# Editing a minibinder against a cupin domain protein

The target is a cupin type-1 domain-containing protein from a Gemmatimonadota bacterium. Its binding site consists mostly of loops, with a little strand.

Target sequence: MWTSTGRRAGASSFPSPPPESYPEPHDASFGSRRKPVRVQRRKPAFRDARGVITDILDGVRVDCVSLLSTKKGAVRGNHYHKKTTQYLYVLEGRFRAFEQRRGGPVEQRVLKAGDLWITPPRLRHAILALEDGTFVACARGPRAGKDYENDTYRLAVSLVARRG

The starting binder was a helical minibinder of 67 residues: MSEARKAEIEYLKEDYLDVLWFIGEVQGLIKEAKNEGDKKMEKKYKKFLKKLEKERKSVKKKLDALQ

A model of the two together, with the target as the first chain:
Amino acid sequence: MWTSTGRRAGASSFPSPPPESYPEPHDASFGSRRKPVRVQRRKPAFRDARGVITDILDGVRVDCVSLLSTKKGAVRGNHYHKKTTQYLYVLEGRFRAFEQRRGGPVEQRVLKAGDLWITPPRLRHAILALEDGTFVACARGPRAGKDYENDTYRLAVSLVARRG
Amino acid sequence: MSEARKAEIEYLKEDYLDVLWFIGEVQGLIKEAKNEGDKKMEKKYKKFLKKLEKERKSVKKKLDALQ
Repeated sequence: MWTSTGRRAGASSFPSPPPESYPEPHDASFGSRRKPVRVQRRKPAFRDARGVITDILDGVRVDCVSLLSTKKGAVRGNHYHKKTTQYLYVLEGRFRAFEQRRGGPVEQRVLKAGDLWITPPRLRHAILALEDGTFVACARGPRAGKDYENDTYRLAVSLVARRG
Repeated sequence: MSEARKAEIEYLKEDYLDVLWFIGEVQGLIKEAKNEGDKKMEKKYKKFLKKLEKERKSVKKKLDALQ
């Protein structure tokens, strides 16, 4: 259901994404539609006899971090944000990410442990658990209190049902 | 005009673009529901379309007031 608020938007120029989106050199080099789902494989930064250190986010301000367990077949999201950027890091399991830019097709990609999925403002997104799994969701954006729900705009149509 | 006002205009222009694209997509979904004979979904999407048109008018009014 298109529930609470906020709507868009005519023939006017499309504003640039906010600067808090962090570019990476490979994103700049591919700066195109060749990588439609924004996924980064996070590799260990350090390894020794004690184990490994993986920097999931480095140099990124976040306002909220959540840990989510999700049962096989469950769908989360199916919405977008106007100001919030989300960083979703898969700890366990396999998920199918769906995203859609204004005017574009629904894109999808399977995520697995170690993948970081980035959803900037105004990107429609949903995630389907292909098996029981867990992920960490970090949010960056304006907050009134502690709830990002005021910046969540639900879609009337499931992105999962609209698989290209 | 002030920087804050310019930012608000650009934010509302993004809202307007999004609502126009949602209207177009819902109109396509209504057409698909009609072709499939799915009257329940057709009615649901038509209700949603009315809400989107209300939002479009609201955003347009706000933009006109600022420009």

All structures and outcomes here were computed, and none was tested experimentally.

## 1. K51R

Binder Lys51, on helix 2, only grazed target Trp2. Arginine was predicted to leave binding essentially unchanged. The binder took a different pose, in which Arg51 had no lasting partner, and the starting design remained the current lead.

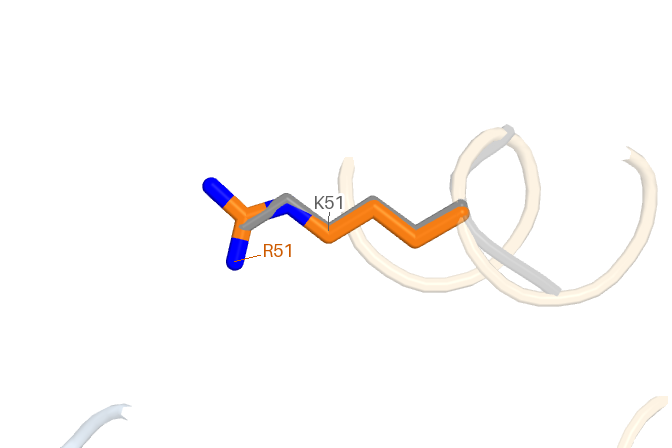
K51R, with the old side chain gray and the new one orange; target residues, blue in these close-ups, are too distant to appear here. Throughout, dashed lines are the polar contacts of just the one model drawn; the text counts only contacts that most of the models share.

## 2. F22D + K44Y + L52F

Binder Phe22, on helix 1, lay against target Tyr80, Arg124 and Leu155. On helix 2, Lys44 had no steady partner and Leu52 touched target Trp2. Together the edits were predicted to boost binding greatly, making this candidate the current lead.

In a new pose, Asp22 hydrogen-bonded to target Tyr80 and formed a salt bridge with Arg124. Phe52 rested on target Ala156, and Tyr44 brushed Arg154. A carboxylate plausibly suits that hydroxyl and guanidinium pair, though no single edit can take the credit.

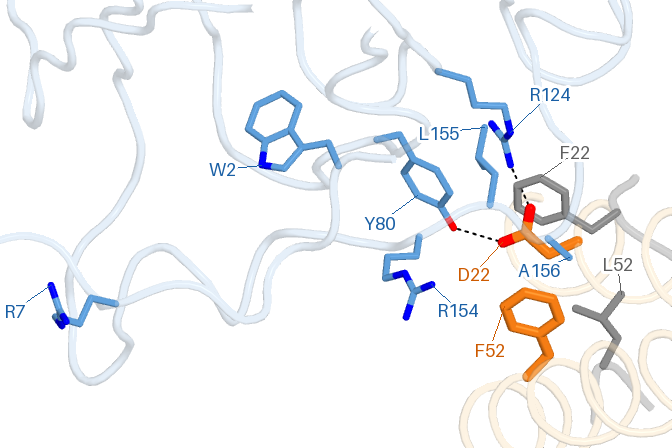
F22D and L52F, with target residues including Trp2, Tyr80, Arg124 and Ala156.

## 3. D22G

Binder Asp22 linked target Tyr80 and Arg124. Removing its side chain was predicted to diminish binding, and the edit was dropped. Gly22 hardly reached Arg124, and the binder shifted, gaining contacts through Trp21 but losing the Asp15 salt bridge to target Arg122. The carboxylate probably anchored the pose, although glycine may also have loosened the helix.

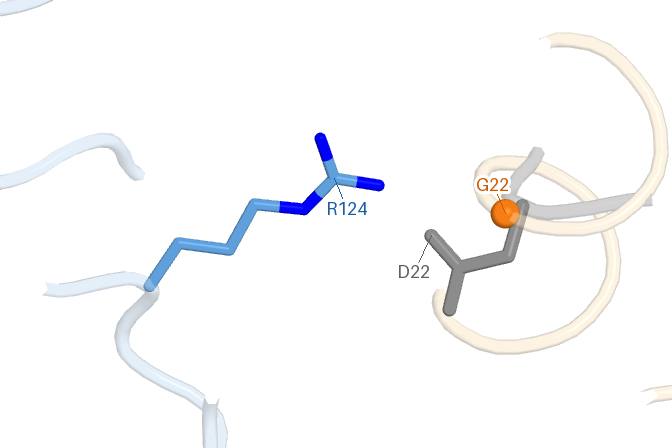
D22G beside target Arg124.

## 4. D15W + L17E + W21T

Binder Asp15 paired with target Lys82 and Arg122, Leu17 leaned on Arg102, and Trp21 covered Arg102 and Gly103. Predicted binding fell sharply, so the current lead stood. The candidate could not be placed reliably, leaving no new contacts to interpret. Removing a bridging acid and two nonpolar surfaces together was probably too costly.

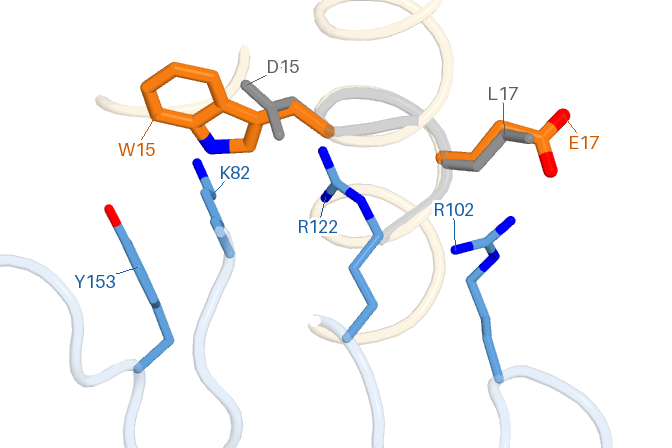
D15W and L17E, overlaid on the earlier pose near target Lys82, Arg102 and Arg122.

## 5. F48Y

Binder Phe48, on helix 2, sat against target Arg154, Leu155 and Ala156. The added hydroxyl was predicted to diminish binding and was not kept. Tyr48 touched the same residues, but the pose shifted and binder Leu29 left target Ala156. This largely nonpolar patch may accommodate a polar group poorly.

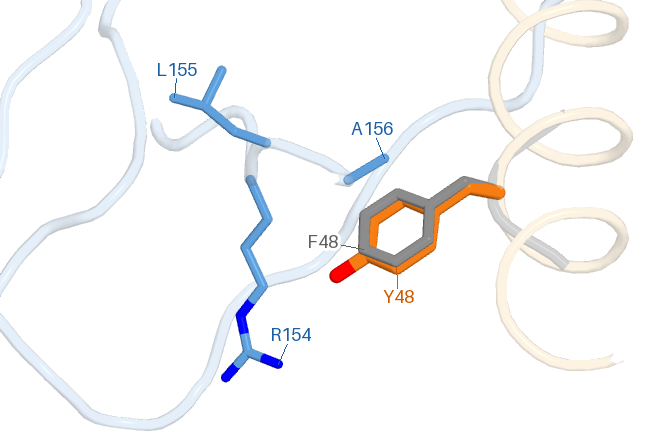
F48Y against target Arg154, Leu155 and Ala156.

## 6. Y11F + F52V + E55Y

Binder Tyr11 touched target Lys82 and Lys83 and made a backbone hydrogen bond with Arg122. Phe52 rested on target Ala156, and Glu55 paired with Lys82. This combination was predicted to diminish binding and was set aside.

Phe11 preserved the tyrosine's contacts, but Val52 lost hold of the target. Tyr55 met target Tyr153 and traded the Lys82 salt bridge for a hydrogen bond. Lost reach at 52 and lost charge at 55 were both plausible costs.

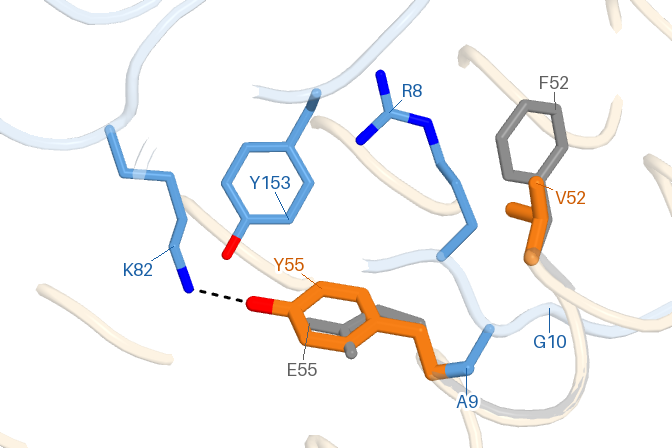
E55Y and F52V, with target residues including Lys82 and Tyr153.

## 7. E25K + L29I + E55R

Binder Glu25 skimmed target Gln100 and Val157, Leu29 contacted Ala156 and Val157, and Glu55 paired with Lys82. Binding was predicted to diminish, and the current lead stayed.

Lys25 and Ile29 made only glancing contacts, Arg55 lay against target Tyr153, and binder Asp22 lost its bond to Tyr80. Turning two acids into bases probably suited this positively charged surface badly.

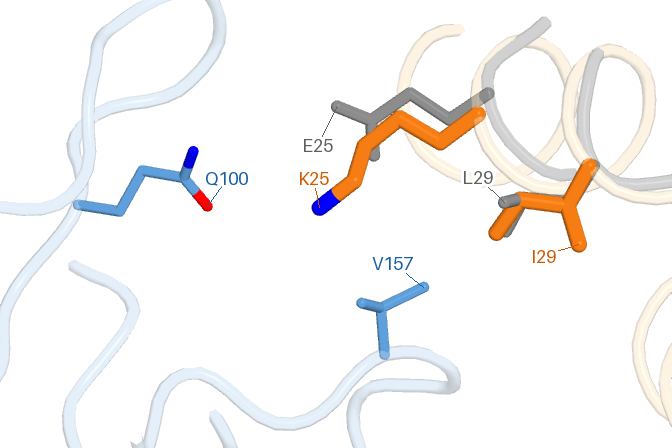
E25K and L29I near target Gln100 and Val157.

## 8. Y11M + W21Y + Y44K

Binder Tyr11 contacted target Lys82, Lys83 and Arg122, Trp21 covered Arg102 and Gly103, and Tyr44 brushed Arg154. Predicted binding held about level, and the edits were not adopted.

Met11 kept only the backbone bond, and Lys44 had no steady partner. Tyr21 covered the tryptophan's patch plus target Arg124 and hydrogen-bonded to Gln100. Another aromatic ring thus seemed acceptable at 21, and tyrosine seemed dispensable at 11 and 44.

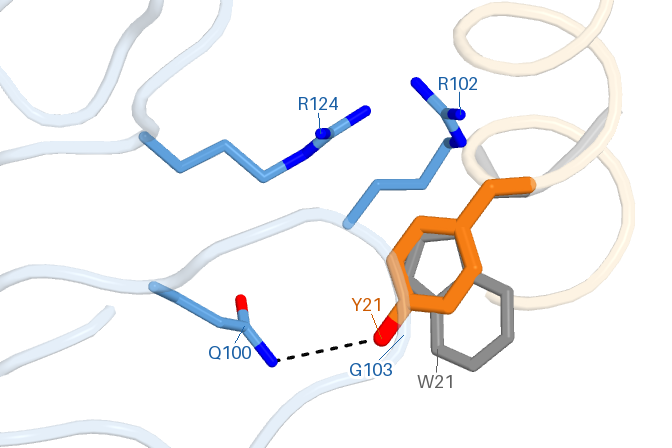
W21Y among target Gln100, Arg102, Gly103 and Arg124.

## 9. D15E + D22E + L29R

Binder Asp15 bridged target Lys82 and Arg122, Asp22 joined Tyr80 and Arg124, and Leu29 touched Ala156 and Val157. The edits were predicted to diminish binding severely and were discarded.

Glu15 lost target Arg122, Glu22 kept its salt bridge but not the Tyr80 hydrogen bond, and Arg29 retained only Val157. The longer acids probably misplaced their carboxylates, though the added positive charge may have contributed.

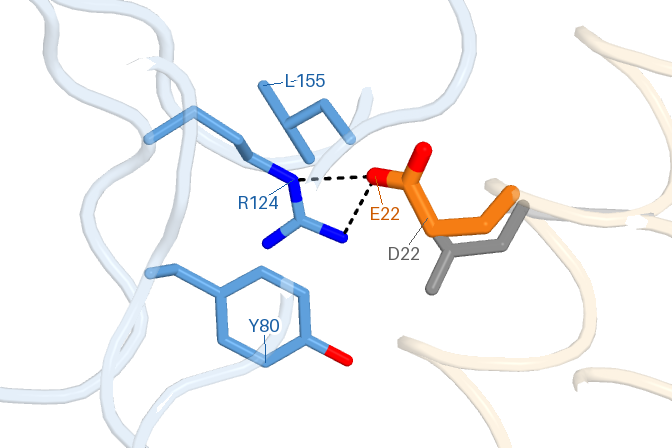
D22E with target Tyr80, Arg124 and Leu155.

## 10. E25Q

Binder Glu25 made slight contact with target Gln100 and Val157. The neutral amide was predicted to boost binding, and this candidate became the current lead. Gln25 touched the same pair just as lightly, so its own contacts did not explain the gain. A shift in pose brought binder Trp21 onto target Arg124, which may have helped.

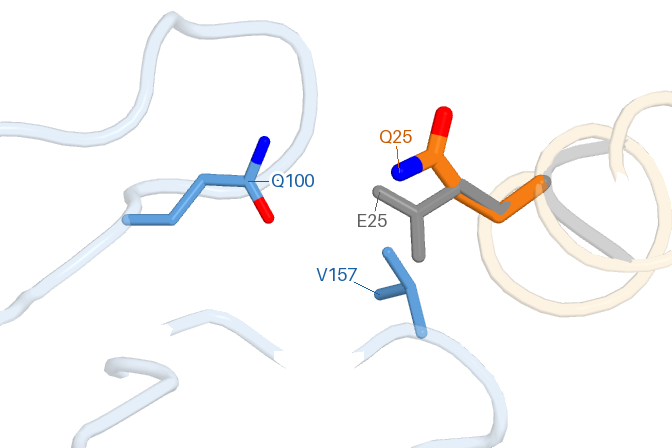
E25Q near target Gln100 and Val157.

## 11. G28Q

Binder Gly28, on helix 1, had no regular contact with the target. Glutamine made no appreciable difference to predicted binding, and the current lead was retained. The pose shifted, but Gln28 found no steady partner either, suggesting a position outside the interface.

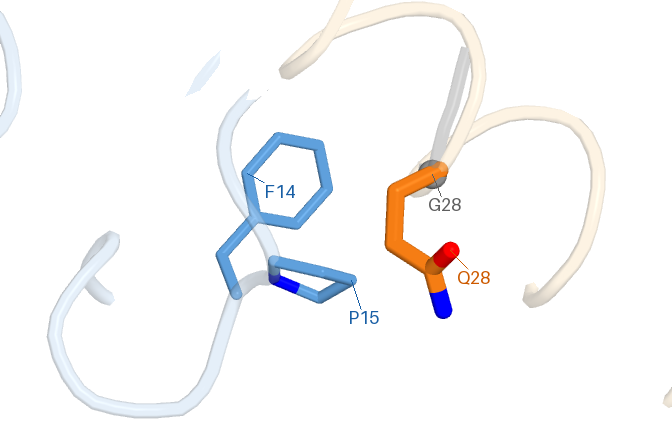
G28Q with target Phe14 and Pro15.

## 12. E14D + D15G + W21R

Binder Glu14 paired with target Arg102 and touched Arg122, Asp15 bridged Lys82 and Arg122, and Trp21 covered Arg102, Gly103 and Arg124. A steep drop in binding was predicted, and the candidate was abandoned. No trustworthy pose emerged. Deleting an acid while putting arginine among the target's arginines probably undermined the charge match.

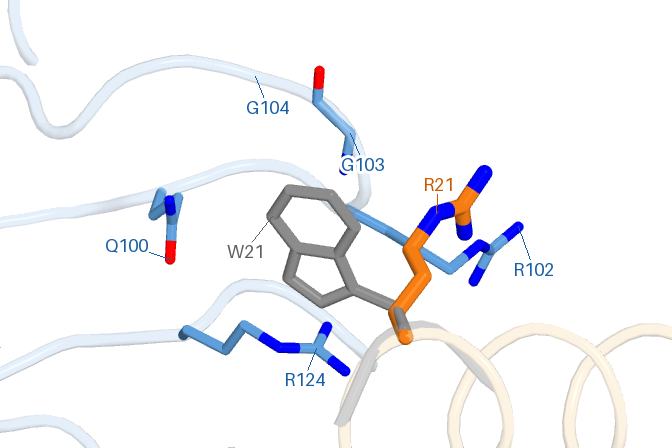
W21R, overlaid on the earlier pose near target Gln100, Arg102, Gly103 and Arg124.

## 13. Y11M + G28Q + L29A

Binder Tyr11 contacted target Lys83 and Arg122, Gly28 had no partner, and Leu29 lay on Ala156 and Val157. The trio was predicted to boost binding and became the current lead.

Met11 only grazed target Arg122, Ala29 grazed Val157, and Gln28 remained free. Binder Tyr45, however, settled onto target Ala156 and Val157. The small alanine may have made room for that ring, but L29A was never tried alone.

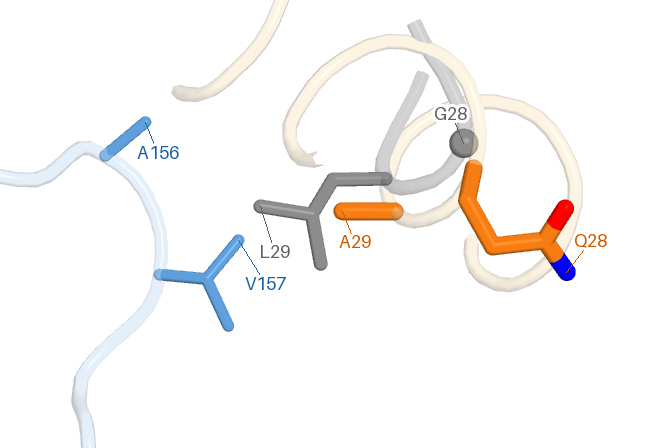
L29A and G28Q near target Ala156 and Val157.

## 14. E14D + D15E + D22A

These three binder acids engaged target Arg102 and Arg122 (Glu14), Lys82 and Arg122 (Asp15), and Tyr80 and Arg124 (Asp22). The edits were predicted to diminish binding drastically and went no further.

Asp14 kept its contacts, but Glu15 again lost target Arg122 and Ala22 held nothing. Binder Asp18 also lost a backbone hydrogen bond with target Arg124. The likely cause was the unravelling of this polar network.

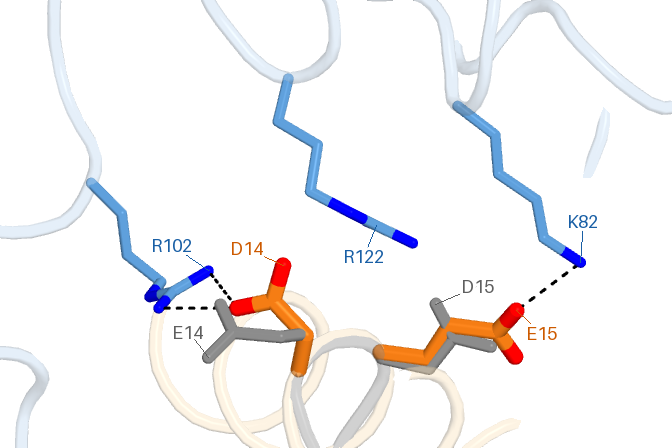
E14D and D15E with target Lys82, Arg102 and Arg122.

## 15. F48L

Binder Phe48 rested on target Leu155 and Ala156. With leucine, binding was predicted to diminish, so phenylalanine stayed. Leu48 touched target Ala156 and Phe14 but not Leu155, and the shifted binder lost hydrogen bonds from Asp18 and Asp22. Being nonpolar was apparently not enough, and the ring's shape probably helped seat both helices.

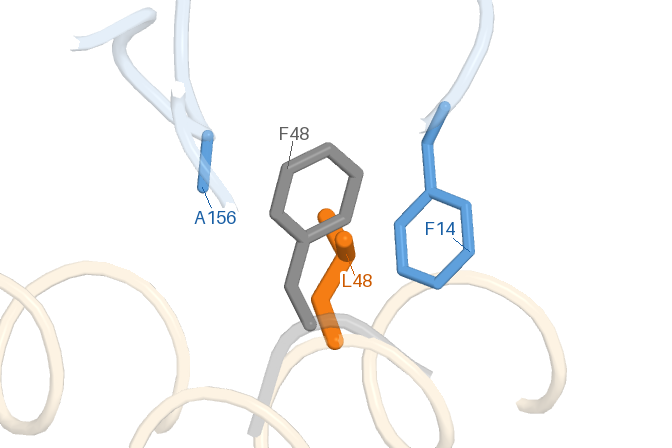
F48L with target Phe14 and Ala156.

## 16. Q25L + A29Q + F48E

Binder Gln25 skimmed target Gln100, Val157 and Arg162, Ala29 grazed Val157, and Phe48 covered Leu155 and Ala156. The candidate was predicted to diminish binding and was passed over.

Leu25 remained peripheral, Gln29 leaned on target Val157, and Glu48 kept only Ala156. The same two hydrogen bonds vanished as with F48L, consistent with a need for the ring, though the other edits may have shared responsibility.

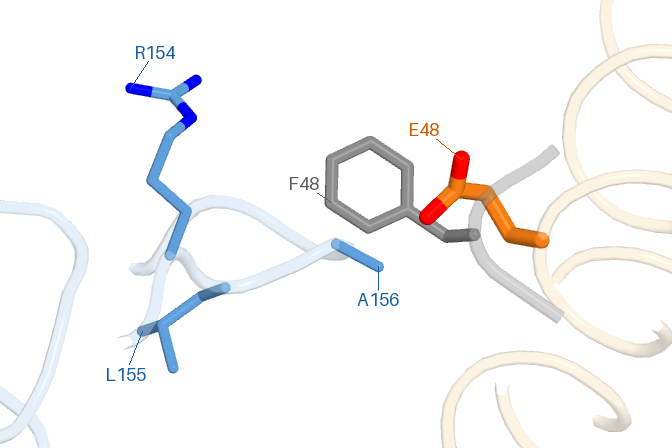
F48E beside target Arg154, Leu155 and Ala156.

## 17. L17V + D18E + E32F

Binder Leu17 touched target Arg102, and Glu32 had no steady partner. Asp18 touched target Tyr80, paired with Arg102, Arg122 and Arg124, and made a backbone bond with Arg124. Predicted binding diminished, leaving the current lead in place.

Val17 kept its contact, and Phe32 reached target Phe14 and Pro15. Glu18 kept all three salt bridges but lost the backbone bond, while binder Asp22 left Tyr80 and Tyr45 left Ala156 and Val157. Either the longer acid or the new ring could have displaced the binder.

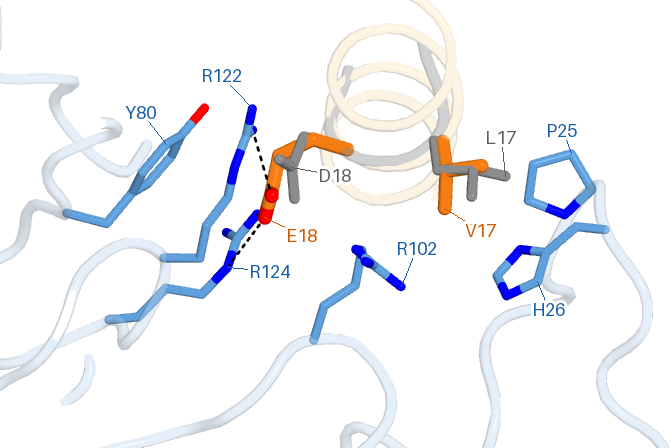
D18E and L17V, with target residues including Tyr80, Arg102, Arg122 and Arg124.

## What the target wants from a binder

The best design was candidate 13, carrying Y11M + F22D + E25Q + G28Q + L29A + K44Y + L52F. It had a confidently modelled interface and was predicted to bind far better than the start.

Final sequence: MSEARKAEIEMLKEDYLDVLWDIGQVQQAIKEAKNEGDKKMEKYYKKFLKKFEKERKSVKKKLDALQ

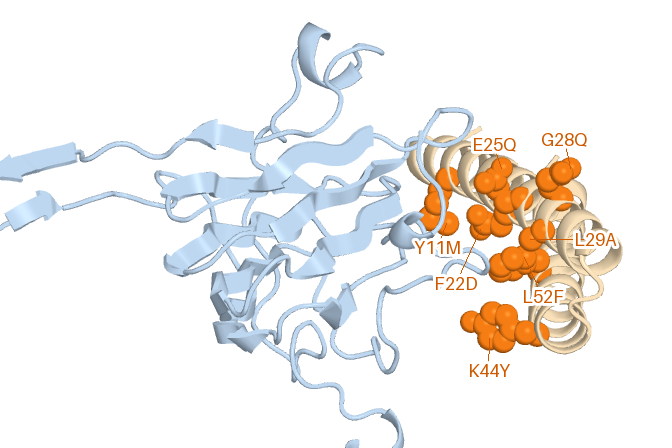
The final complex, with the target pale blue, the binder pale orange and the side chains changed from the start as orange spheres.

The predictions favor an acidic face on helix 1, with Glu14, Asp15, Asp18 and Asp22 meeting target Lys82, Arg102, Arg122 and Arg124, supported by Glu55 from helix 2. Aspartate appears to be the preferred length at 15, 18 and 22, although glutamate was only tried there alongside other edits. Beside these acids, binder Leu17 and an aromatic ring at 21 cover target Arg102.

They also favor nonpolar cover for target Leu155, Ala156 and Val157, supplied by binder Val26, Tyr45, Phe48 and Phe52. Phenylalanine is preferred at 48, glutamine over glutamate at 25, and perhaps a small residue at 29, while 11, 28, 44 and 51 appear tolerant. The changes to avoid are removing or lengthening the central aspartates, adding positive charge opposite the basic patch, and shrinking the interface rings or making Phe48 polar.